Side-chain swaps in a minibinder against a Pseudomonadota lipoprotein

The target is a lipoprotein from Pseudomonadota, with the sequence: MRLATIALATALASGCLPARAMPSTFGPVIGNALLCRSHLDNRYFHDYLTTNFAPAYKREGGAYWFKVDATLWGAEVKEVMVSDDSSERVFIGALTESTPEELEAAIRAASGGAFKVADASRFPLRVSNRGSTIAYMNDKSKIYCSKFKSLPVR

The starting minibinder, which serves as the first reference, has the sequence: MSIFDFVEQYLKDNGIEDITILAEDDDSRTFGFDARGKYFKLFVFSDDDGNQLAALRMSPSDDDQDELFYQYEGDVDDDIIVAIYERYIKN

All structures and effects described here come from computation, and none from experiment.

Swapping alanine 23 to asparagine, in the binder's first strand, leaves predicted binding about as good as the reference's. Ala23 rests against target Val117 and Ala118, whereas Asn23 touches only Val117 and hydrogen-bonds to its backbone. The backbone hydrogen bond between binder Leu22 and target Ala120 disappears, so gains and losses may cancel. Alanine stays.

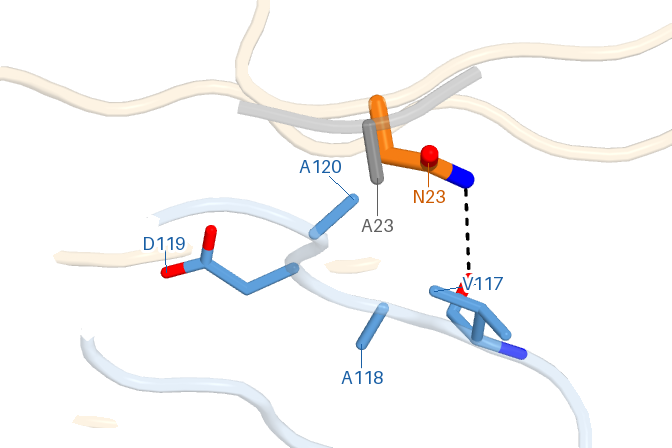
Alanine 23 to asparagine, with the old side chain gray, the new one orange, and target Val117, Ala118, Asp119 and Ala120 blue. Dashes in these pictures mark polar contacts in a single prediction; a bond that most other predictions lack is treated as absent in the text.

Here leucine 68 to lysine, in the binder's fifth strand, is examined, and predicted binding is diminished. Leu68 lies against target Phe91, Tyr144 and Ser146, while the lysine variant cannot be placed reliably on the target. A charged amine probably suits this largely aromatic patch poorly, and the swap is dropped.

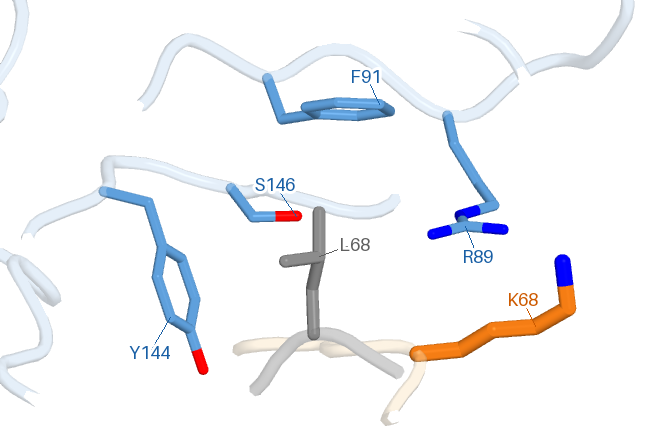
Leucine 68 to lysine, beside target Arg89, Phe91, Tyr144 and Ser146.

With arginine 57 to glutamate, in the binder's fourth strand, computed affinity falls. Arg57 only grazes target Leu125, and the variant has no dependable binding geometry, so the contacts explain little. A carboxylate may be unwelcome beside that nonpolar side chain. Arginine is retained.

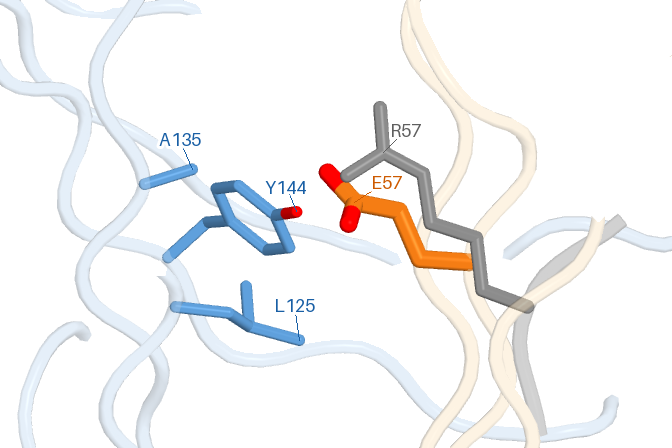
Arginine 57 to glutamate, with target Leu125, Ala135 and Tyr144.

For tyrosine 70 to leucine, in the binder's fifth strand, the prediction is little change in binding. Tyr70 hydrogen-bonds to target Arg89 and lies against it and Ser146, Lys147 and Phe148. Leu70 meets target Leu151 instead, and the binder shifts, bringing its Arg57 against target Leu125. The new contacts appear to make up for the old, and the reference stands.

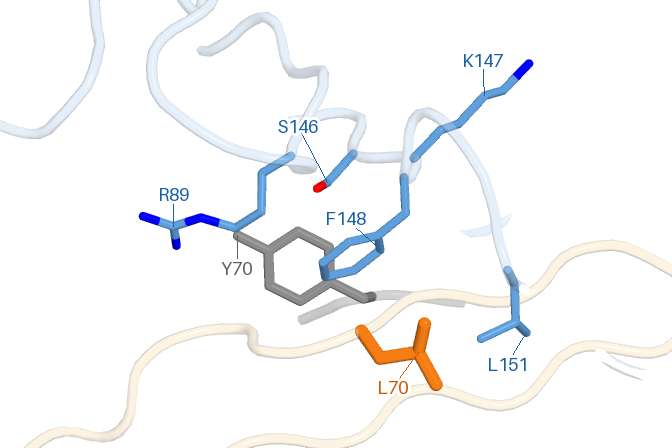
Tyrosine 70 to leucine, among target Arg89, Ser146, Lys147, Phe148 and Leu151.

Swapping aspartate 77 to leucine, in a binder loop, gives a roughly equal binder in the model. The salt bridge from Asp77 to target Arg154 is lost, and leucine finds no lasting partner. This suggests that the ion pair contributes little, as is common for charges exposed to water. The swap is not kept.

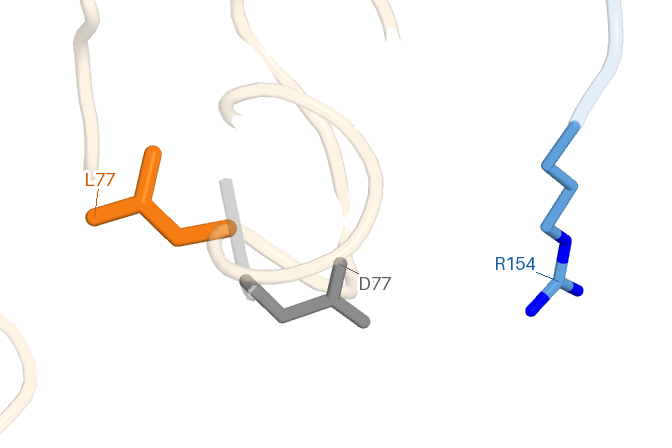
Aspartate 77 to leucine, with target Arg154.

When binder tyrosine 70 is changed to tryptophan, modelled binding is diminished. No reliable arrangement of the complex emerges, so the new ring's contacts are unknown. Since leucine is tolerated without tyrosine's hydrogen bond to target Arg89, the bulk of the indole is a likelier cause than the missing hydroxyl. Tyrosine stays.

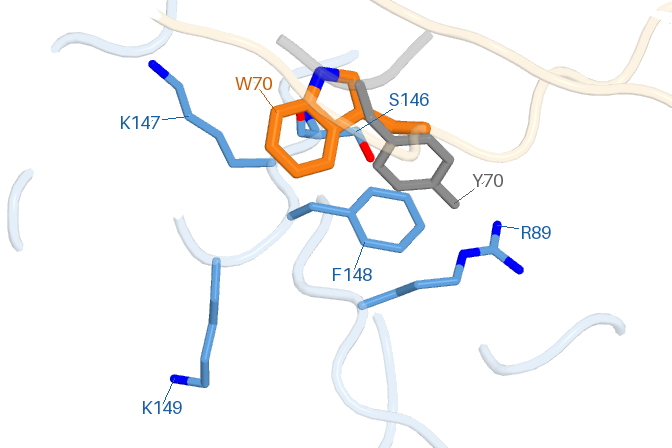
Tyrosine 70 to tryptophan, beside target Arg89 and Ser146 through Lys149.

With leucine 68 to isoleucine, the binder's predicted affinity stays about where it was. Ile68 touches target Arg89 in place of Phe91, Tyr144 and Ser146. Taken with the lysine variant, this suggests that nonpolar character matters more here than exact shape. The reference is unchanged.

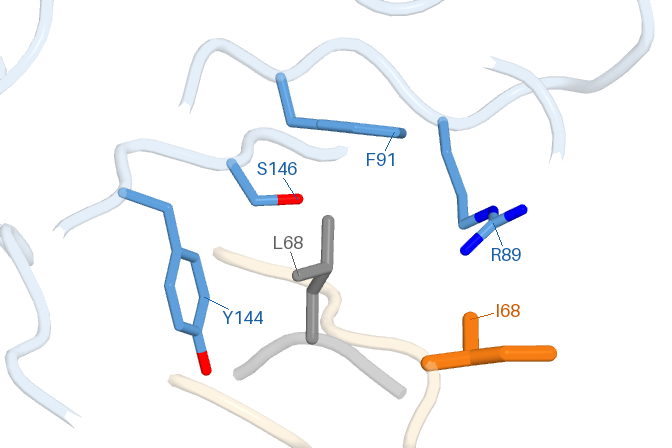
Leucine 68 to isoleucine, with target Arg89, Phe91, Tyr144 and Ser146.

Aspartate 77 to tyrosine is predicted to do little to binding. The binder loop again gives up its salt bridge to target Arg154, and the ring makes no consistent contact, although the binder moves on the target. Two different uncharged replacements now imply that this charge is dispensable, but neither offers a reason to replace it.

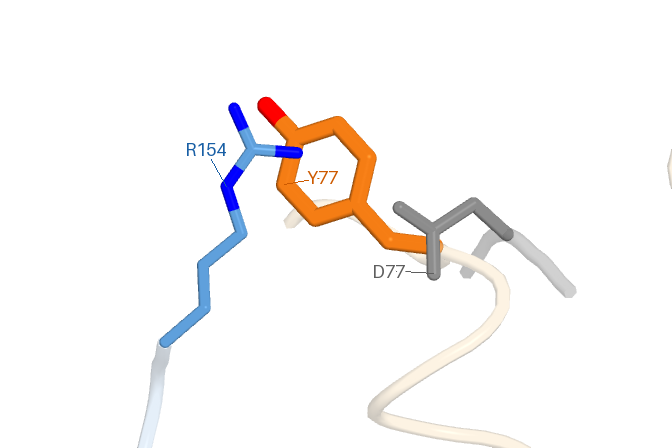
Aspartate 77 to tyrosine, with target Arg154.

Swapping tyrosine 70 to proline is expected to leave a much weaker binder. In place of tyrosine's contacts with target Arg89 and Ser146 through Phe148, there is no trustworthy model of the complex. Proline lacks an amide hydrogen and constrains the backbone, so it plausibly distorts the binder's fifth strand, which carries several interface residues. The variant is set aside.

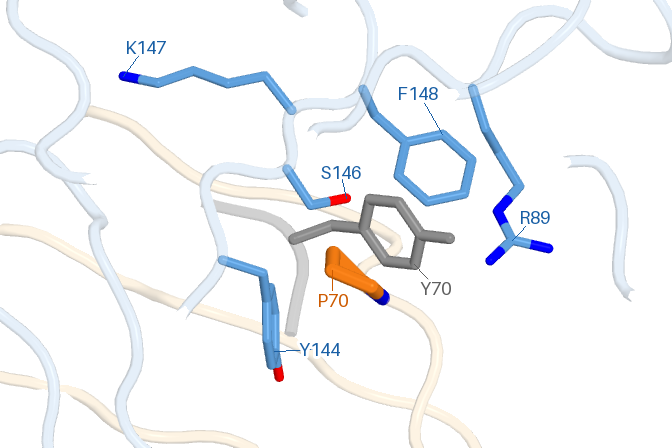
Tyrosine 70 to proline, beside target Arg89, Tyr144, Ser146, Lys147 and Phe148.

Here threonine 30 to methionine, in the binder's second strand, is examined, and computed binding is greatly diminished. Thr30 sits against target Ala118 and hydrogen-bonds to its backbone, while the variant's placement is uncertain. Methionine has no hydroxyl and is longer, and either difference could spoil so close an approach to the target's main chain. Threonine is retained.

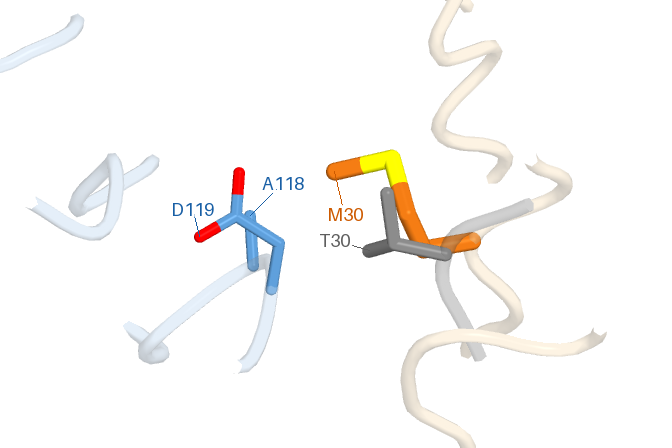
Threonine 30 to methionine, with target Ala118 and Asp119.

With tyrosine 70 to alanine, modelled affinity holds roughly level. Of tyrosine's target partners, Ala70 keeps only Phe148. Binder Arg57, however, gains contact with target Leu125 and a hydrogen bond to target Tyr144, which may compensate. The ring appears unnecessary in this reference, which remains in place.

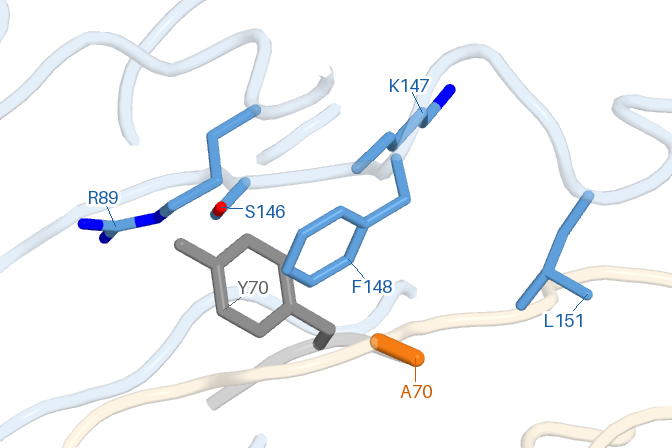
Tyrosine 70 to alanine, among target Arg89, Ser146, Lys147, Phe148 and Leu151.

For phenylalanine 69 to isoleucine, in the binder's fifth strand, the prediction is greatly enhanced binding. Phe69 lies against target Ala118 and Leu125, with its backbone hydrogen-bonded to target Tyr144, whereas Ile69 merely brushes target Phe148. That contact cannot explain the gain, but the whole binder moves. Its Asp25, Asn51 and Arg57 now meet target Lys116, Asn129 and Leu125, respectively, while its Leu22 leaves target Asp119 and Ala120. The smaller, strand-favoring side chain may allow a better overall fit. This variant becomes the reference.

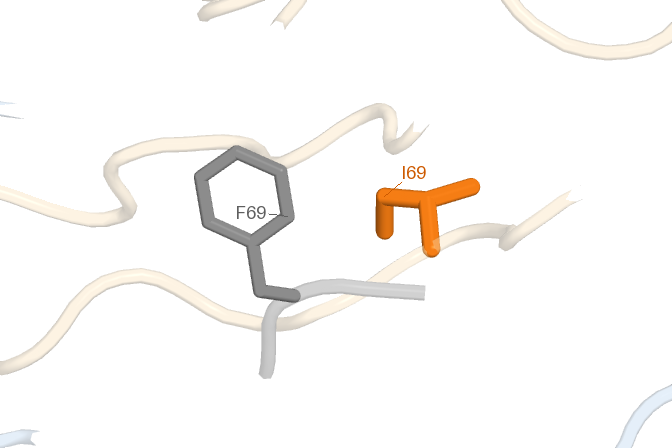
Phenylalanine 69 to isoleucine, showing the old and new binder side chains.

Swapping tyrosine 70 to alanine, now alongside Ile69, leaves a far weaker binder by prediction. In the new reference, Tyr70 lies against target Phe148, Lys149 and Leu151 and hydrogen-bonds to the backbone of the latter two. Ala70 scarcely reaches Phe148. The same swap is neutral in the starting design, so the repositioning seems to have given tyrosine an important role, and it stays. A tolerance seen in one background need not carry over to another.

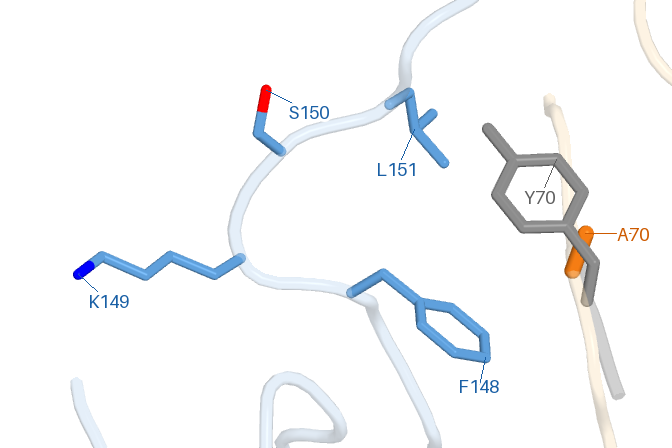
Tyrosine 70 to alanine, with target Phe148, Lys149, Ser150 and Leu151.

When phenylalanine 43 is changed to methionine, in the binder's third strand, predicted binding is diminished. Met43 keeps the contacts with target Ala118 and Val127 but loses the one with Lys116. Hydrogen bonds from binder Arg57 to target Tyr144 and from binder Asp62 to target Arg122 also disappear. A flat, rigid ring probably covers this surface better than a flexible chain, and phenylalanine is kept.

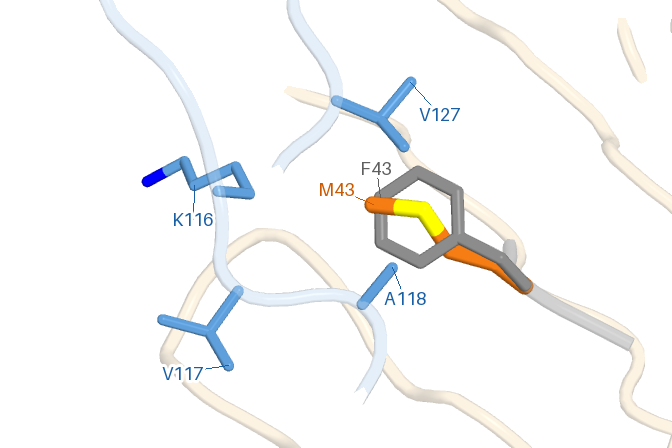
Phenylalanine 43 to methionine, beside target Lys116, Val117, Ala118 and Val127.

With arginine 57 to tryptophan, the binder's computed affinity rises sharply. In the reference, Arg57 touches target Leu125 and hydrogen-bonds to target Thr133 and Tyr144. Trp57 gives up the bond to Thr133, keeps the one to Tyr144, and spreads across target Ala118, Leu125 and Val127. The indole seems well suited to this nonpolar patch because it combines a broad hydrophobic face with a hydrogen-bond donor, both of which glutamate lacks. Binder Gln71 also gains a hydrogen bond to the backbone of target Ser146. Trp57 joins Ile69 in the reference.

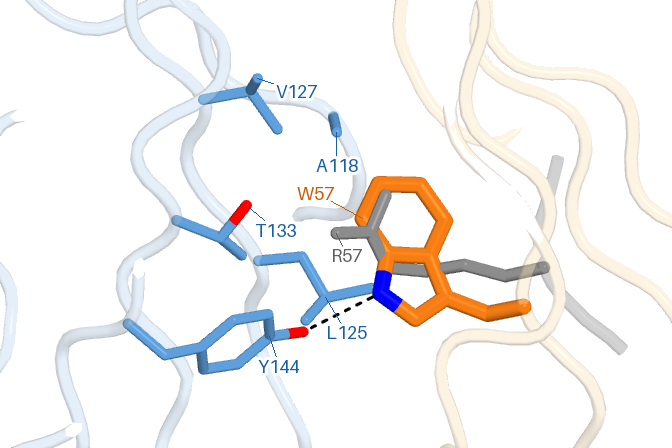
Arginine 57 to tryptophan, among target Ala118, Leu125, Val127, Thr133 and Tyr144.

Glutamate 73 to glutamine, in the binder's fifth strand, is predicted to make little difference to binding. Glu73 only skims target Arg130, Gly131 and Ser146. Gln73 settles against Arg130, but contacts elsewhere lapse, including the bond from binder Gln71 to target Ser146. The charge here seems to matter little, and the swap is not carried forward.

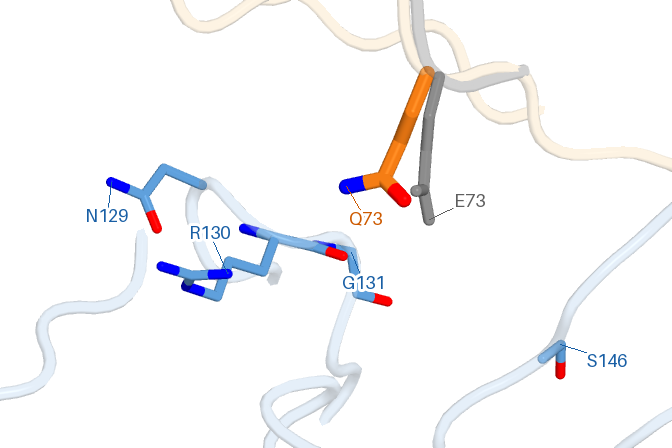
Glutamate 73 to glutamine, with target Asn129, Arg130, Gly131 and Ser146.

Swapping aspartate 66 to proline, in the loop before the binder's fifth strand, gives a stronger binder in the model. Asp66 touches target Leu125 but sits near the like charge of target Asp119. Pro66 rests on target Phe123, as binder Gln65 now does too. Relief of repulsion, packing against the aromatic ring and a stiffer loop may all contribute, though this variant cannot separate them. Pro66 enters the reference.

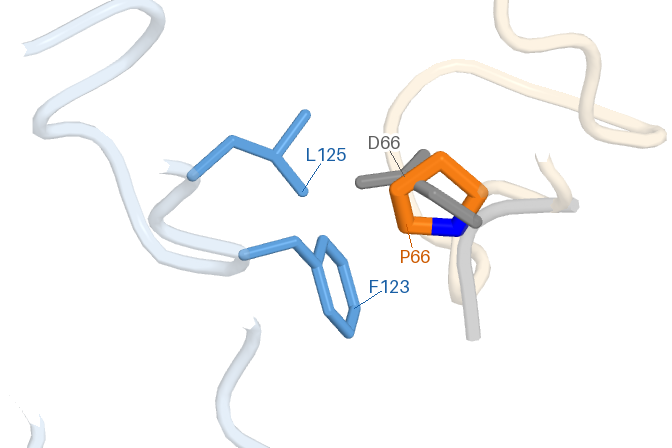
Aspartate 66 to proline, beside target Phe123 and Leu125.

Here binder threonine 30 to tyrosine is examined, and predicted binding is greatly diminished. Tyr30 still touches target Ala118 but no longer hydrogen-bonds to its backbone. Binder Leu22 and Lys41 lose their packing against target Asp119, and binder Phe43 parts from target Ala118. As with methionine, a larger side chain may both forfeit the hydrogen bond and hold the surfaces apart. Threonine stays.

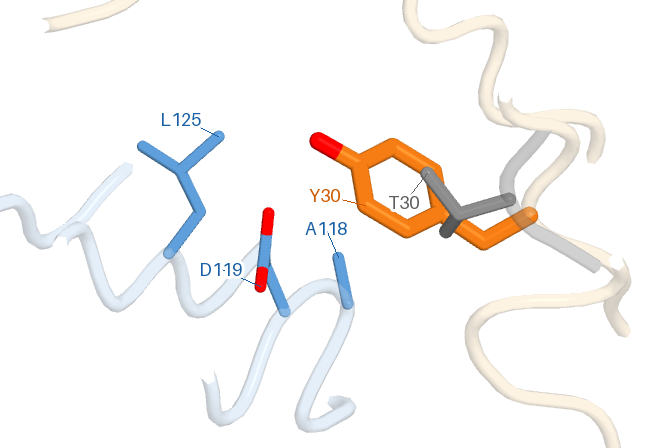
Threonine 30 to tyrosine, with target Ala118, Asp119 and Leu125.

The best design of the series combines phenylalanine 69 to isoleucine, arginine 57 to tryptophan and aspartate 66 to proline. Its interface is modelled with confidence, and it is predicted to bind far better than the starting design. Its sequence is: MSIFDFVEQYLKDNGIEDITILAEDDDSRTFGFDARGKYFKLFVFSDDDGNQLAALWMSPSDDDQPELIYQYEGDVDDDIIVAIYERYIKN

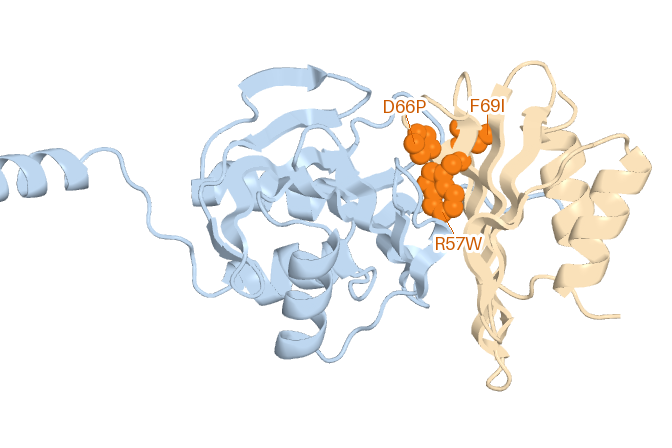
The whole final complex, with the target pale blue, the binder pale orange and the side chains that differ from the start as orange spheres.

The predictions favor a binder that covers target Ala118, Leu125 and Val127 with aromatic side chains, namely phenylalanine at position 43 and tryptophan at 57, the latter also hydrogen-bonding to target Tyr144. They favor a small threonine at binder position 30, bonded to the backbone of target Ala118. Along the binder's fifth strand, they prefer an aliphatic residue at 68, isoleucine over phenylalanine at 69 and, once that isoleucine is present, tyrosine at 70 against target Phe148 and Leu151. Proline at binder position 66 suits target Phe123. Salt bridges to target Lys116, Asp119 and Arg122 accompany these contacts, but no swap tests them directly, and the binder's charges at 73 and 77 appear optional where tested.

The same predictions disfavor long or bulky side chains at binder position 30, methionine at 43, acidic residues at 57 and 66, and lysine at 68. At position 70 they disfavor tryptophan and proline in the starting design, and alanine alongside Ile69. The value of proline thus depends on its setting, since it improves modelled binding in the loop at 66 and greatly weakens it in the strand at 70.